The target is a HicA family toxin from a type II toxin-antitoxin system of Thermoproteota: MPVGRRYTAYRRVVEELGLRQLDVYRYKDHDELRLLTPSGEVKLVKLPRRRDEMTVEEFREFLRRELGL

The starting binder is a nanobody (VHH) of 122 residues: QVQLVESGGGLVQAGGSLRLSCAASGFTSDDYIVAWFRRAPGKEREFVAAIALKGGITFYTDSVKGRFTISRDHAKNTVSLQMNSLRPEDTAVYYCAAVDLSSGTYYTYKYWGQGTRVTVSA

Backbone model:
């Protein structure tokens, strides 16, 4: 039920980058995030691995690079 | 076909309130985001607020946080923007728009209303 604390840091990174998390899709070897940007755009971001297989800093840098932030 | 019609614009004094409505028809599912954009005189259109119809997640541009509230009345197929503590810089034509989230990886606001004018006087 509560997925809670394990993913809170990742959601916080999303919000710190000015994004809003709409959905998370969990696949066998990676996660995908559907995000709403500050300009109102919707983006689907494919992570290279699942979030719990990335450090929070790796996750932050990947999002920044992928979204041109 | 998806159709969006805005209403509720008008003239209001600074500090006042106004409620905009977006009547939406033609949605085949809740897999949409409905958003408000605005275009002030001499400026480019900018994002104001959005609501995901599935799940009700909302998002606001910084300049309107705490003053504007976006909401959905599912029974009436409307999305409303309650605008409180209005300022002259909120003066703009406000547009309702929608993006279809179903399948694919490319999301574009394809559906737009005609706009409703809001003027906030000092």
């Amino acid at each position: 039920m509560p997925v809670g604390r394990r993913y809170t840091a990742y959601r916080r990174v999303v919000e710190e980058l000015g994004l809003r998390q709409l959905d998370v899709y969990r696949y066998k070897d990676h996660d995908e995030l559907r995000l709403l940007t500050p300009s109102g755009e919707v983006k689907l971001v494919k992570l290279p691995r699942r979030r719990d297989e990335m450090t929070v800093e790796e996750f932050r840098e990947f999002l920044r690079r992928e979204l041109g932030l | 076909q998806v159709q969006l019609v805005e209403s509720g614009g008008g003239l209001v004094q600074a500090g006042g309130s106004l409620r905009l409505s977006c009547a939406a028809s033609g949605f085949t599912s809740d897999d949409y985001i409905v958003a408000w954009f605005r275009r002030a005189p001499g400026k480019e259109r900018e994002f104001v607020a959005a609501i995901a119809l599935k799940g009700g997640i909302t998002f606001y541009t910084d300049s309107v946080k705490g003053r504007f509230t976006i909401s959905r009345d599912h029974a009436k197929n409307t999305v409303s923007l309650q605008m409180n503590s209005l300022r002259p810089e909120d003066t703009a034509v406000y547009y309702c728009a929608a993006v279809d989230l179903s399948s694919g990886t490319y999301y574009t606001y394809k559906y737009w209303g005609q706009g409703t004018r809001v003027t906030v006087s000092a």

The site lies mostly on the target's strands, where hydrophobic Leu22, Leu36, Val42 and Leu44 mix with positively charged Arg20, Arg34 and Lys43. Gln21, Thr37 and Gly40 also lie in strands, while Gly18, Pro38 and Ser39 are in loops. Numbering is sequential along each chain and follows no antibody scheme.

Every structure and outcome here is computed, and none comes from a binding measurement. Each trial alters the incumbent, the best design so far, which at first is the starting nanobody.

## Trial 1: position 58

What does Thr58Arg do in the binder's CDR2?

Prediction: It scores below the starting design. A short polar side chain becomes long and positively charged, but neither design can be placed reliably on the target, so no contact explains the decline. Thr58 stays.

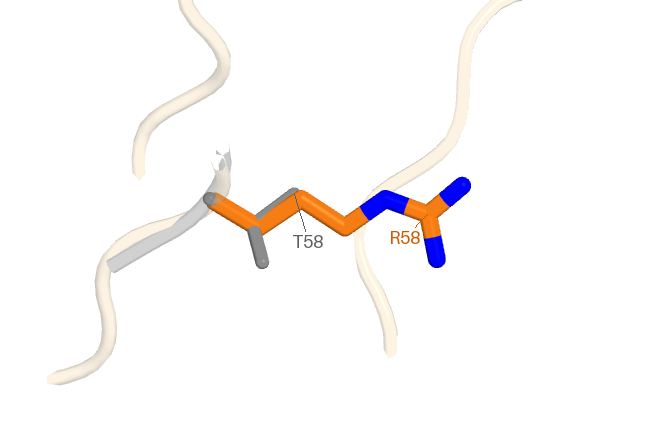
Thr58Arg with the old binder laid onto the new pose, the old side chain gray and the new one orange; target residues, blue in close-ups, are too distant to be drawn here. The close-ups each come from a single predicted structure, whose polar contacts are dashed; the text goes by what most predictions agree on, which may be fewer bonds.

## Trial 2: position 57

How does a larger side chain fare in CDR2, with Ile57Trp?

Prediction: It underperforms in silico, and Ile57 is kept. The indole ring may be harder to accommodate than isoleucine, though without a dependable model of either complex this is conjecture.

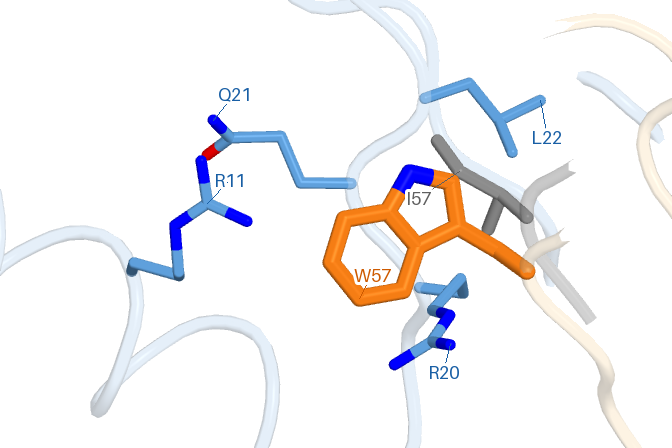
Ile57Trp with target Arg11, Arg20, Gln21 and Leu22.

## Trial 3: positions 33, 101 and 109

What follows from Ile33Pro + Leu101Asp + Tyr109Trp, the first in CDR1 and the others in CDR3?

Prediction: The combination is expected to hurt and is dropped. Proline restricts the backbone, aspartate puts charge in place of a hydrophobic group, and tryptophan adds bulk. The binding geometry remains uncertain, and no single substitution can be blamed.

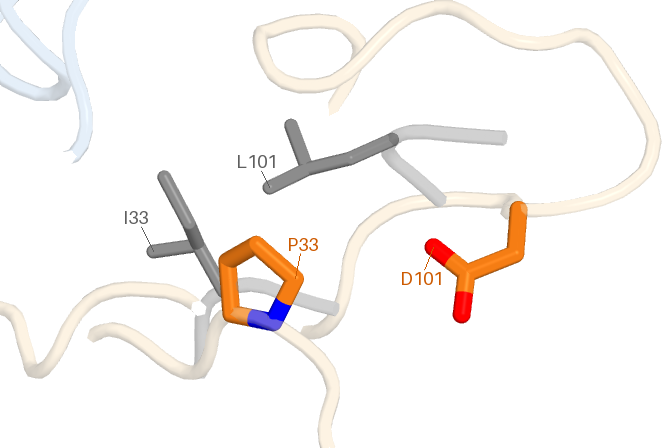
Leu101Asp and Ile33Pro, with the old binder laid onto the new pose.

## Trial 4: position 107

Does Tyr107Ile in CDR3 help or hurt?

Prediction: It is computed to be unfavorable. The aromatic ring and its hydroxyl both go, but neither model is reliable enough to show what they might touch. The starting design remains the incumbent.

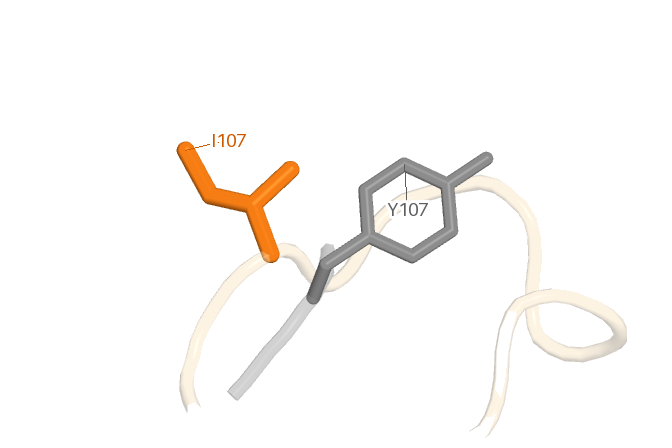
Tyr107Ile, with the old binder laid onto the new pose.

## Trial 5: positions 52, 59 and 99

What about Ala52Ser + Phe59Leu + Val99Ala, the first two in CDR2 and the third in CDR3?

Prediction: This variant outperforms the start in silico and becomes the incumbent, carrying all three substitutions forward.

The nanobody now takes up a credible position on the target. Its Leu59 rests against target Arg20, Leu36 and Thr37, its Ser52 just grazes target Leu22, and its Ala99 has no consistent partner. Leucine may fit that patch better than a rigid phenyl ring, but this trial alone cannot assign the credit.

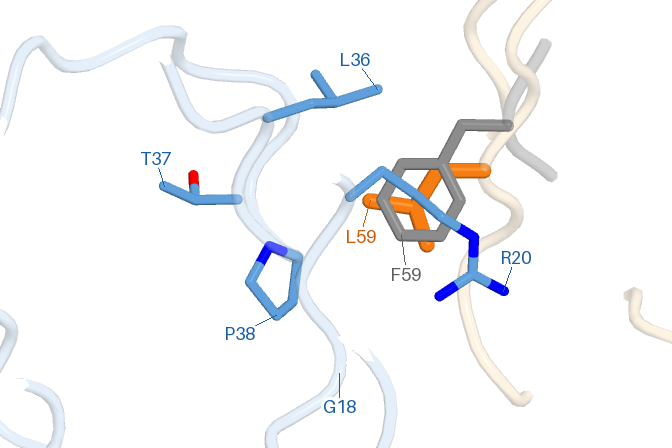
Phe59Leu with target Gly18, Arg20, Leu36, Thr37 and Pro38.

## Trial 6: position 58

What happens when Thr58Ala trims a CDR2 side chain?

Prediction: It is expected to reduce affinity sharply, so Thr58 stays. In the incumbent, Thr58 makes a backbone hydrogen bond to target Arg20, whereas the variant has no trustworthy placement. Alanine has the same backbone groups, so the bond alone does not explain the loss. Perhaps the branched threonine helps hold the backbone in a suitable shape.

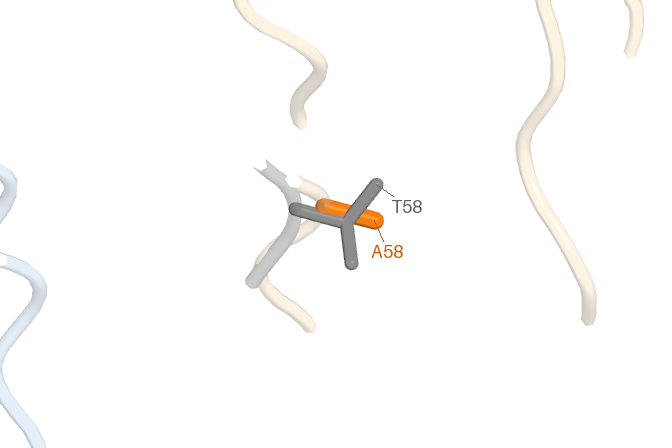
Thr58Ala, with the variant laid onto the earlier design's pose.

## Trial 7: positions 33, 59 and 109

How does Ile33Val + Leu59Thr + Tyr109Glu fare, with a substitution in each CDR?

Prediction: It scores far below the incumbent and is set aside. Beforehand, binder Ile33 lies against target Leu36 and Val42, binder Leu59 covers the patch around target Leu36, and binder Tyr109 hydrogen-bonds to the backbone of target Gly40. Afterward, the complex is poorly defined. Lost nonpolar surface or a lost hydrogen bond could be responsible, but the three effects cannot be separated here.

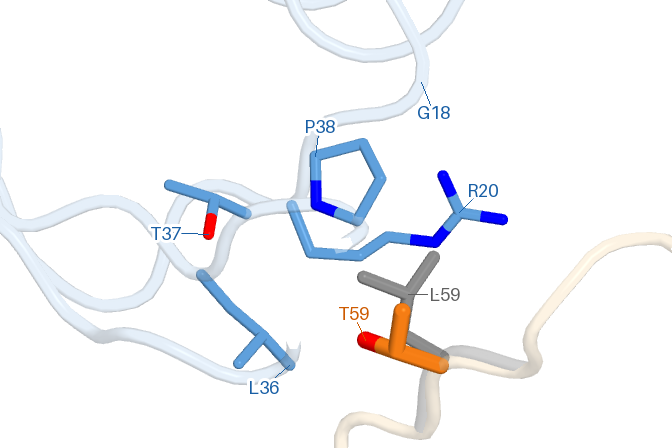
Leu59Thr laid onto the earlier pose, with target residues including Arg20, Leu36 and Thr37.

## Trial 8: position 109

What does Tyr109Ile do in CDR3?

Prediction: It is expected to hurt. Tyr109 both leans on target Gly40 and hydrogen-bonds to its backbone, and with isoleucine the binder's placement becomes uncertain. Glycine leaves the backbone accessible, which plausibly suits a flat ring tipped with a hydroxyl. Isoleucine offers neither feature, and Tyr109 is retained.

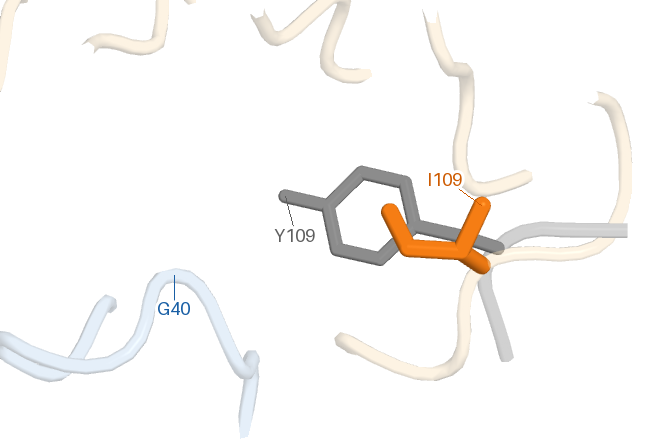
Tyr109Ile laid onto the earlier pose, with target Gly40.

## Trial 9: position 52

Does Ser52Ala, which restores the starting CDR2 residue, make a difference?

Prediction: It scores about level with the incumbent. Serine and alanine each only brush target Leu22, so the hydroxyl appears to add little and is unlikely to account for the gain in trial 5. The incumbent keeps Ser52.

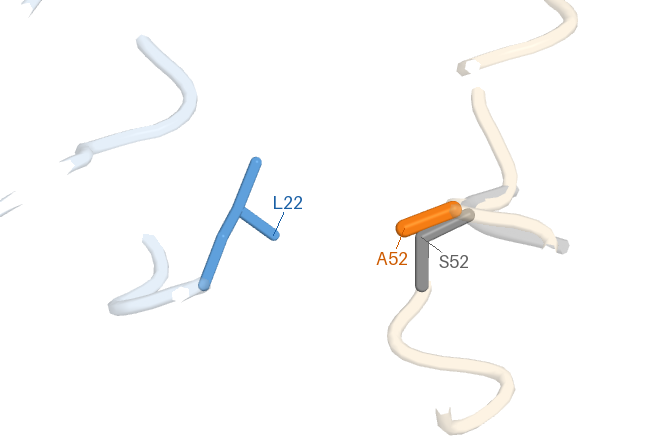
Ser52Ala with target Leu22.

## Trial 10: position 31

What is the effect of removing a charge from CDR1 with Asp31Asn?

Prediction: It is computed to be strongly unfavorable. Asp31 forms a salt bridge with target Arg34, while the asparagine variant cannot be positioned with confidence. The two side chains are nearly the same size, which points to the negative charge as the useful feature beside this arginine. Asp31 stays.

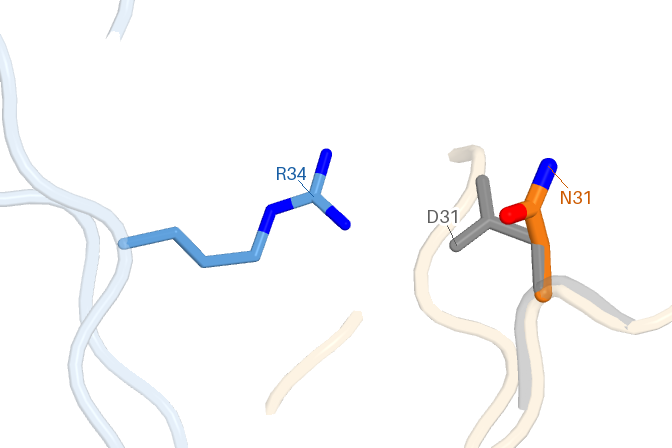
Asp31Asn laid onto the earlier pose, with target Arg34.

## Trial 11: position 99

How does Ala99Val, a return to the starting CDR3 residue, compare?

Prediction: It is expected to enhance affinity, and the variant becomes the incumbent. Where alanine has no lasting contact, valine lightly touches target Val42. The surroundings shift too: binder Ile33 leaves target Leu36 and Val42 for Leu22, and binder Ala50 loses contact with target Leu36.

So faint a new contact hardly explains the gain, and valine may also support the shape of CDR3. Taken with trial 9, this suggests that Phe59Leu drives the improvement in trial 5.

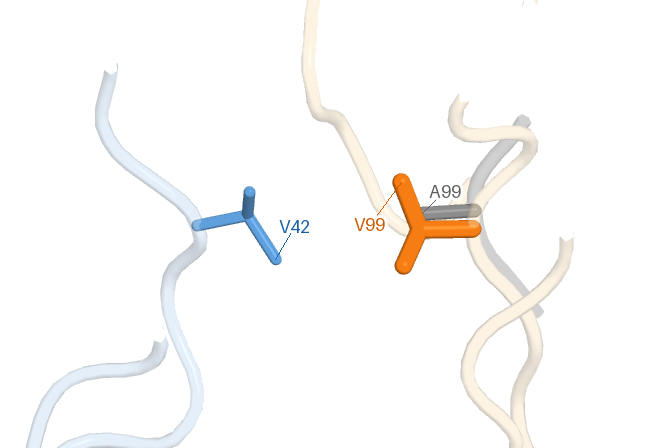
Ala99Val with target Val42.

## Trial 12: position 107

What comes of exchanging aromatic rings in CDR3 with Tyr107Trp?

Prediction: It underperforms by a wide margin in silico. Tyr107 hydrogen-bonds to target Arg34 and lies against both that arginine and Val42; with tryptophan, no dependable arrangement emerges. Since isoleucine also scores lower in the starting design, the position seems to favor tyrosine's particular pairing of ring size and hydroxyl. Tyr107 is kept.

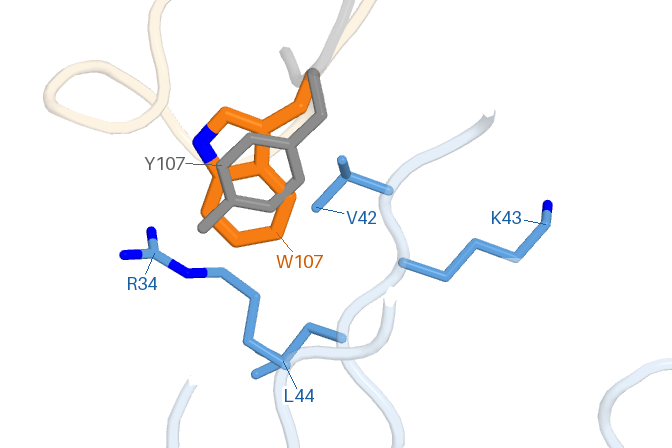
Tyr107Trp with target Arg34, Val42, Lys43 and Leu44.

## Trial 13: position 57

How does a smaller side chain fare in CDR2, with Ile57Ala?

Prediction: It scores far below the incumbent, and Ile57 stays. Isoleucine nestles against target Arg20 and Leu22, which alanine scarcely reaches. The likely cost is lost packing against the leucine and the nonpolar stem of the arginine. Tryptophan's result in trial 2 suggests that shape matters as well as bulk.

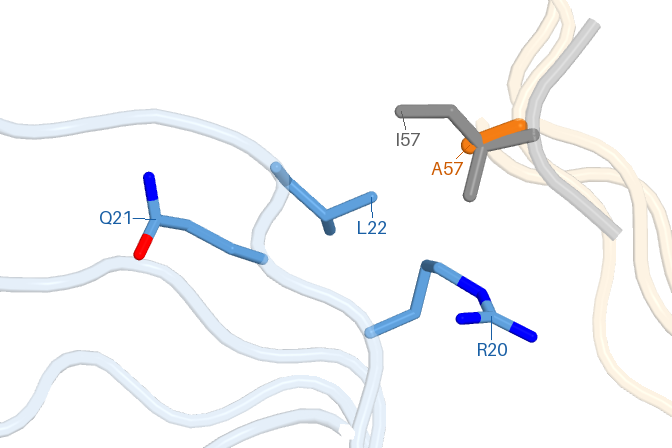
Ile57Ala with target Arg20, Gln21 and Leu22.

## Trial 14: position 59

What does the CDR2 substitution Leu59Thr do on its own?

Prediction: It is expected to reduce affinity greatly and is not kept. Leu59 sits against target Arg20 and Leu36, whereas the threonine variant lacks a well-defined binding mode. A shorter, more polar side chain probably covers this patch poorly. That could also contribute to the loss in trial 7, although the background differs.

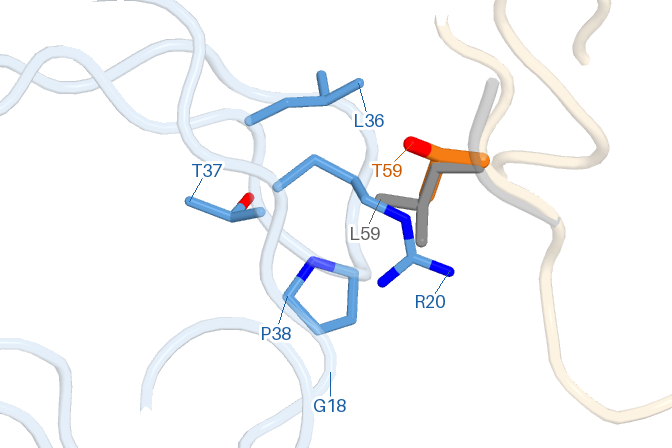
Leu59Thr laid onto the earlier pose, with target residues including Arg20, Leu36 and Pro38.

## Trial 15: position 59

And what of a large hydrophobic residue at the same place, with Leu59Trp?

Prediction: It is computed to be highly unfavorable. Leucine's contacts with target Arg20 and Leu36 give way to an uncertain complex. Hydrophobicity alone appears insufficient, and the indole may be too broad, in keeping with the apparent preference for leucine over phenylalanine. Leu59 remains.

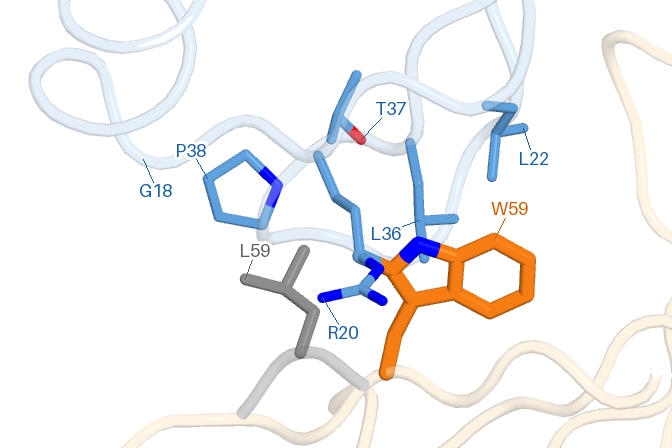
Leu59Trp with target residues including Arg20, Leu22, Leu36 and Thr37.

## Trial 16: position 59

Where does Leu59Gln, closer to leucine in size, fall?

Prediction: It scores far below the incumbent, which is unchanged. Glutamine brings a polar amide to the spot where leucine meets target Arg20 and Leu36, and the modelled placement is again unreliable. Together, the variants at this position suggest a need for a side chain that is both nonpolar and medium-sized.

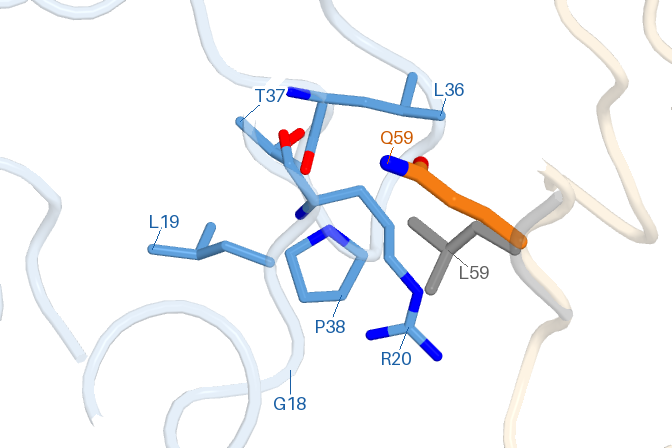
Leu59Gln laid onto the earlier pose, with target residues including Leu19, Arg20, Leu36 and Thr37.

## Trial 17: position 33

What does Ile33Val do on its own in CDR1?

Prediction: It is expected to help and is carried forward. Ile33 contacts target Leu22, whereas Val33 settles against target Val42, and binder Ala50 regains its contact with target Leu36. Removing one carbon may let the surfaces fit together better. The same substitution is part of the unfavorable trial 7, a reminder that a combination's outcome need not apply to each member.

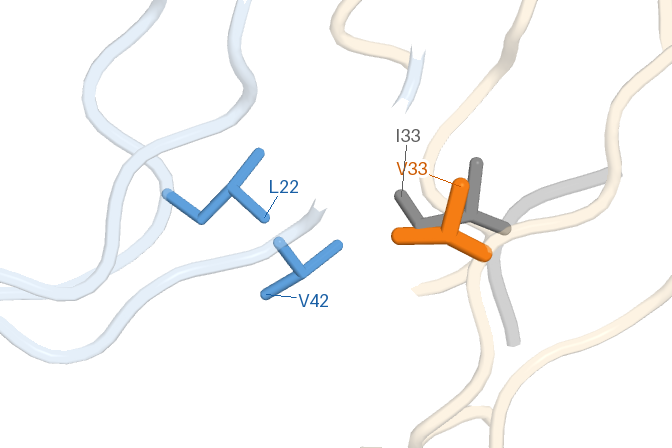
Ile33Val with target Leu22 and Val42.

## What the target wants

The best design overall is the variant from trial 17: QVQLVESGGGLVQAGGSLRLSCAASGFTSDDYVVAWFRRAPGKEREFVAAISLKGGITLYTDSVKGRFTISRDHAKNTVSLQMNSLRPEDTAVYYCAAVDLSSGTYYTYKYWGQGTRVTVSA

It differs from the start by Ile33Val + Ala52Ser + Phe59Leu and scores far above it, although its interface is predicted with only moderate confidence.

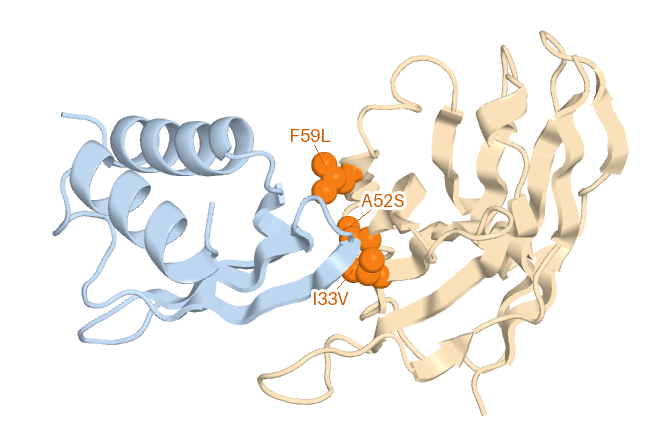
The whole final complex, with the target pale blue, the binder pale orange and the side chains changed by Ile33Val + Ala52Ser + Phe59Leu as orange spheres.

The predictions favor aliphatic side chains of closely matched size over the target's strands. In CDR2, Ile57 covers target Arg20 and Leu22, Leu59 covers target Arg20 and Leu36, and Thr58 between them makes a backbone hydrogen bond to the same arginine. Valine is preferred to isoleucine at binder position 33 and to alanine at 99, while position 52 accepts serine or alanine.

For polar contacts, the predictions favor tyrosine at binder positions 107 and 109. The first hydrogen-bonds to target Arg34 and also lies against Val42 and Lys43, and the second bonds to the backbone of target Gly40. Aspartate is favored over asparagine at binder position 31, though its salt bridge is seen in an earlier incumbent and is not among the final contacts.

Other binder residues complete the modelled interface without having been varied alone. Framework Phe47 meets target Pro38, Ser39 and Gly40, Ala50 meets target Leu36, and Thr105 meets target Leu44. Leu101 rests on target Arg34 and Val42 and makes a backbone hydrogen bond to that arginine.

The predictions argue against tryptophan at binder positions 57, 59 or 107, alanine at 57 or 58, arginine at 58, polar side chains at 59, neutralizing Asp31, and replacing either Tyr107 or Tyr109.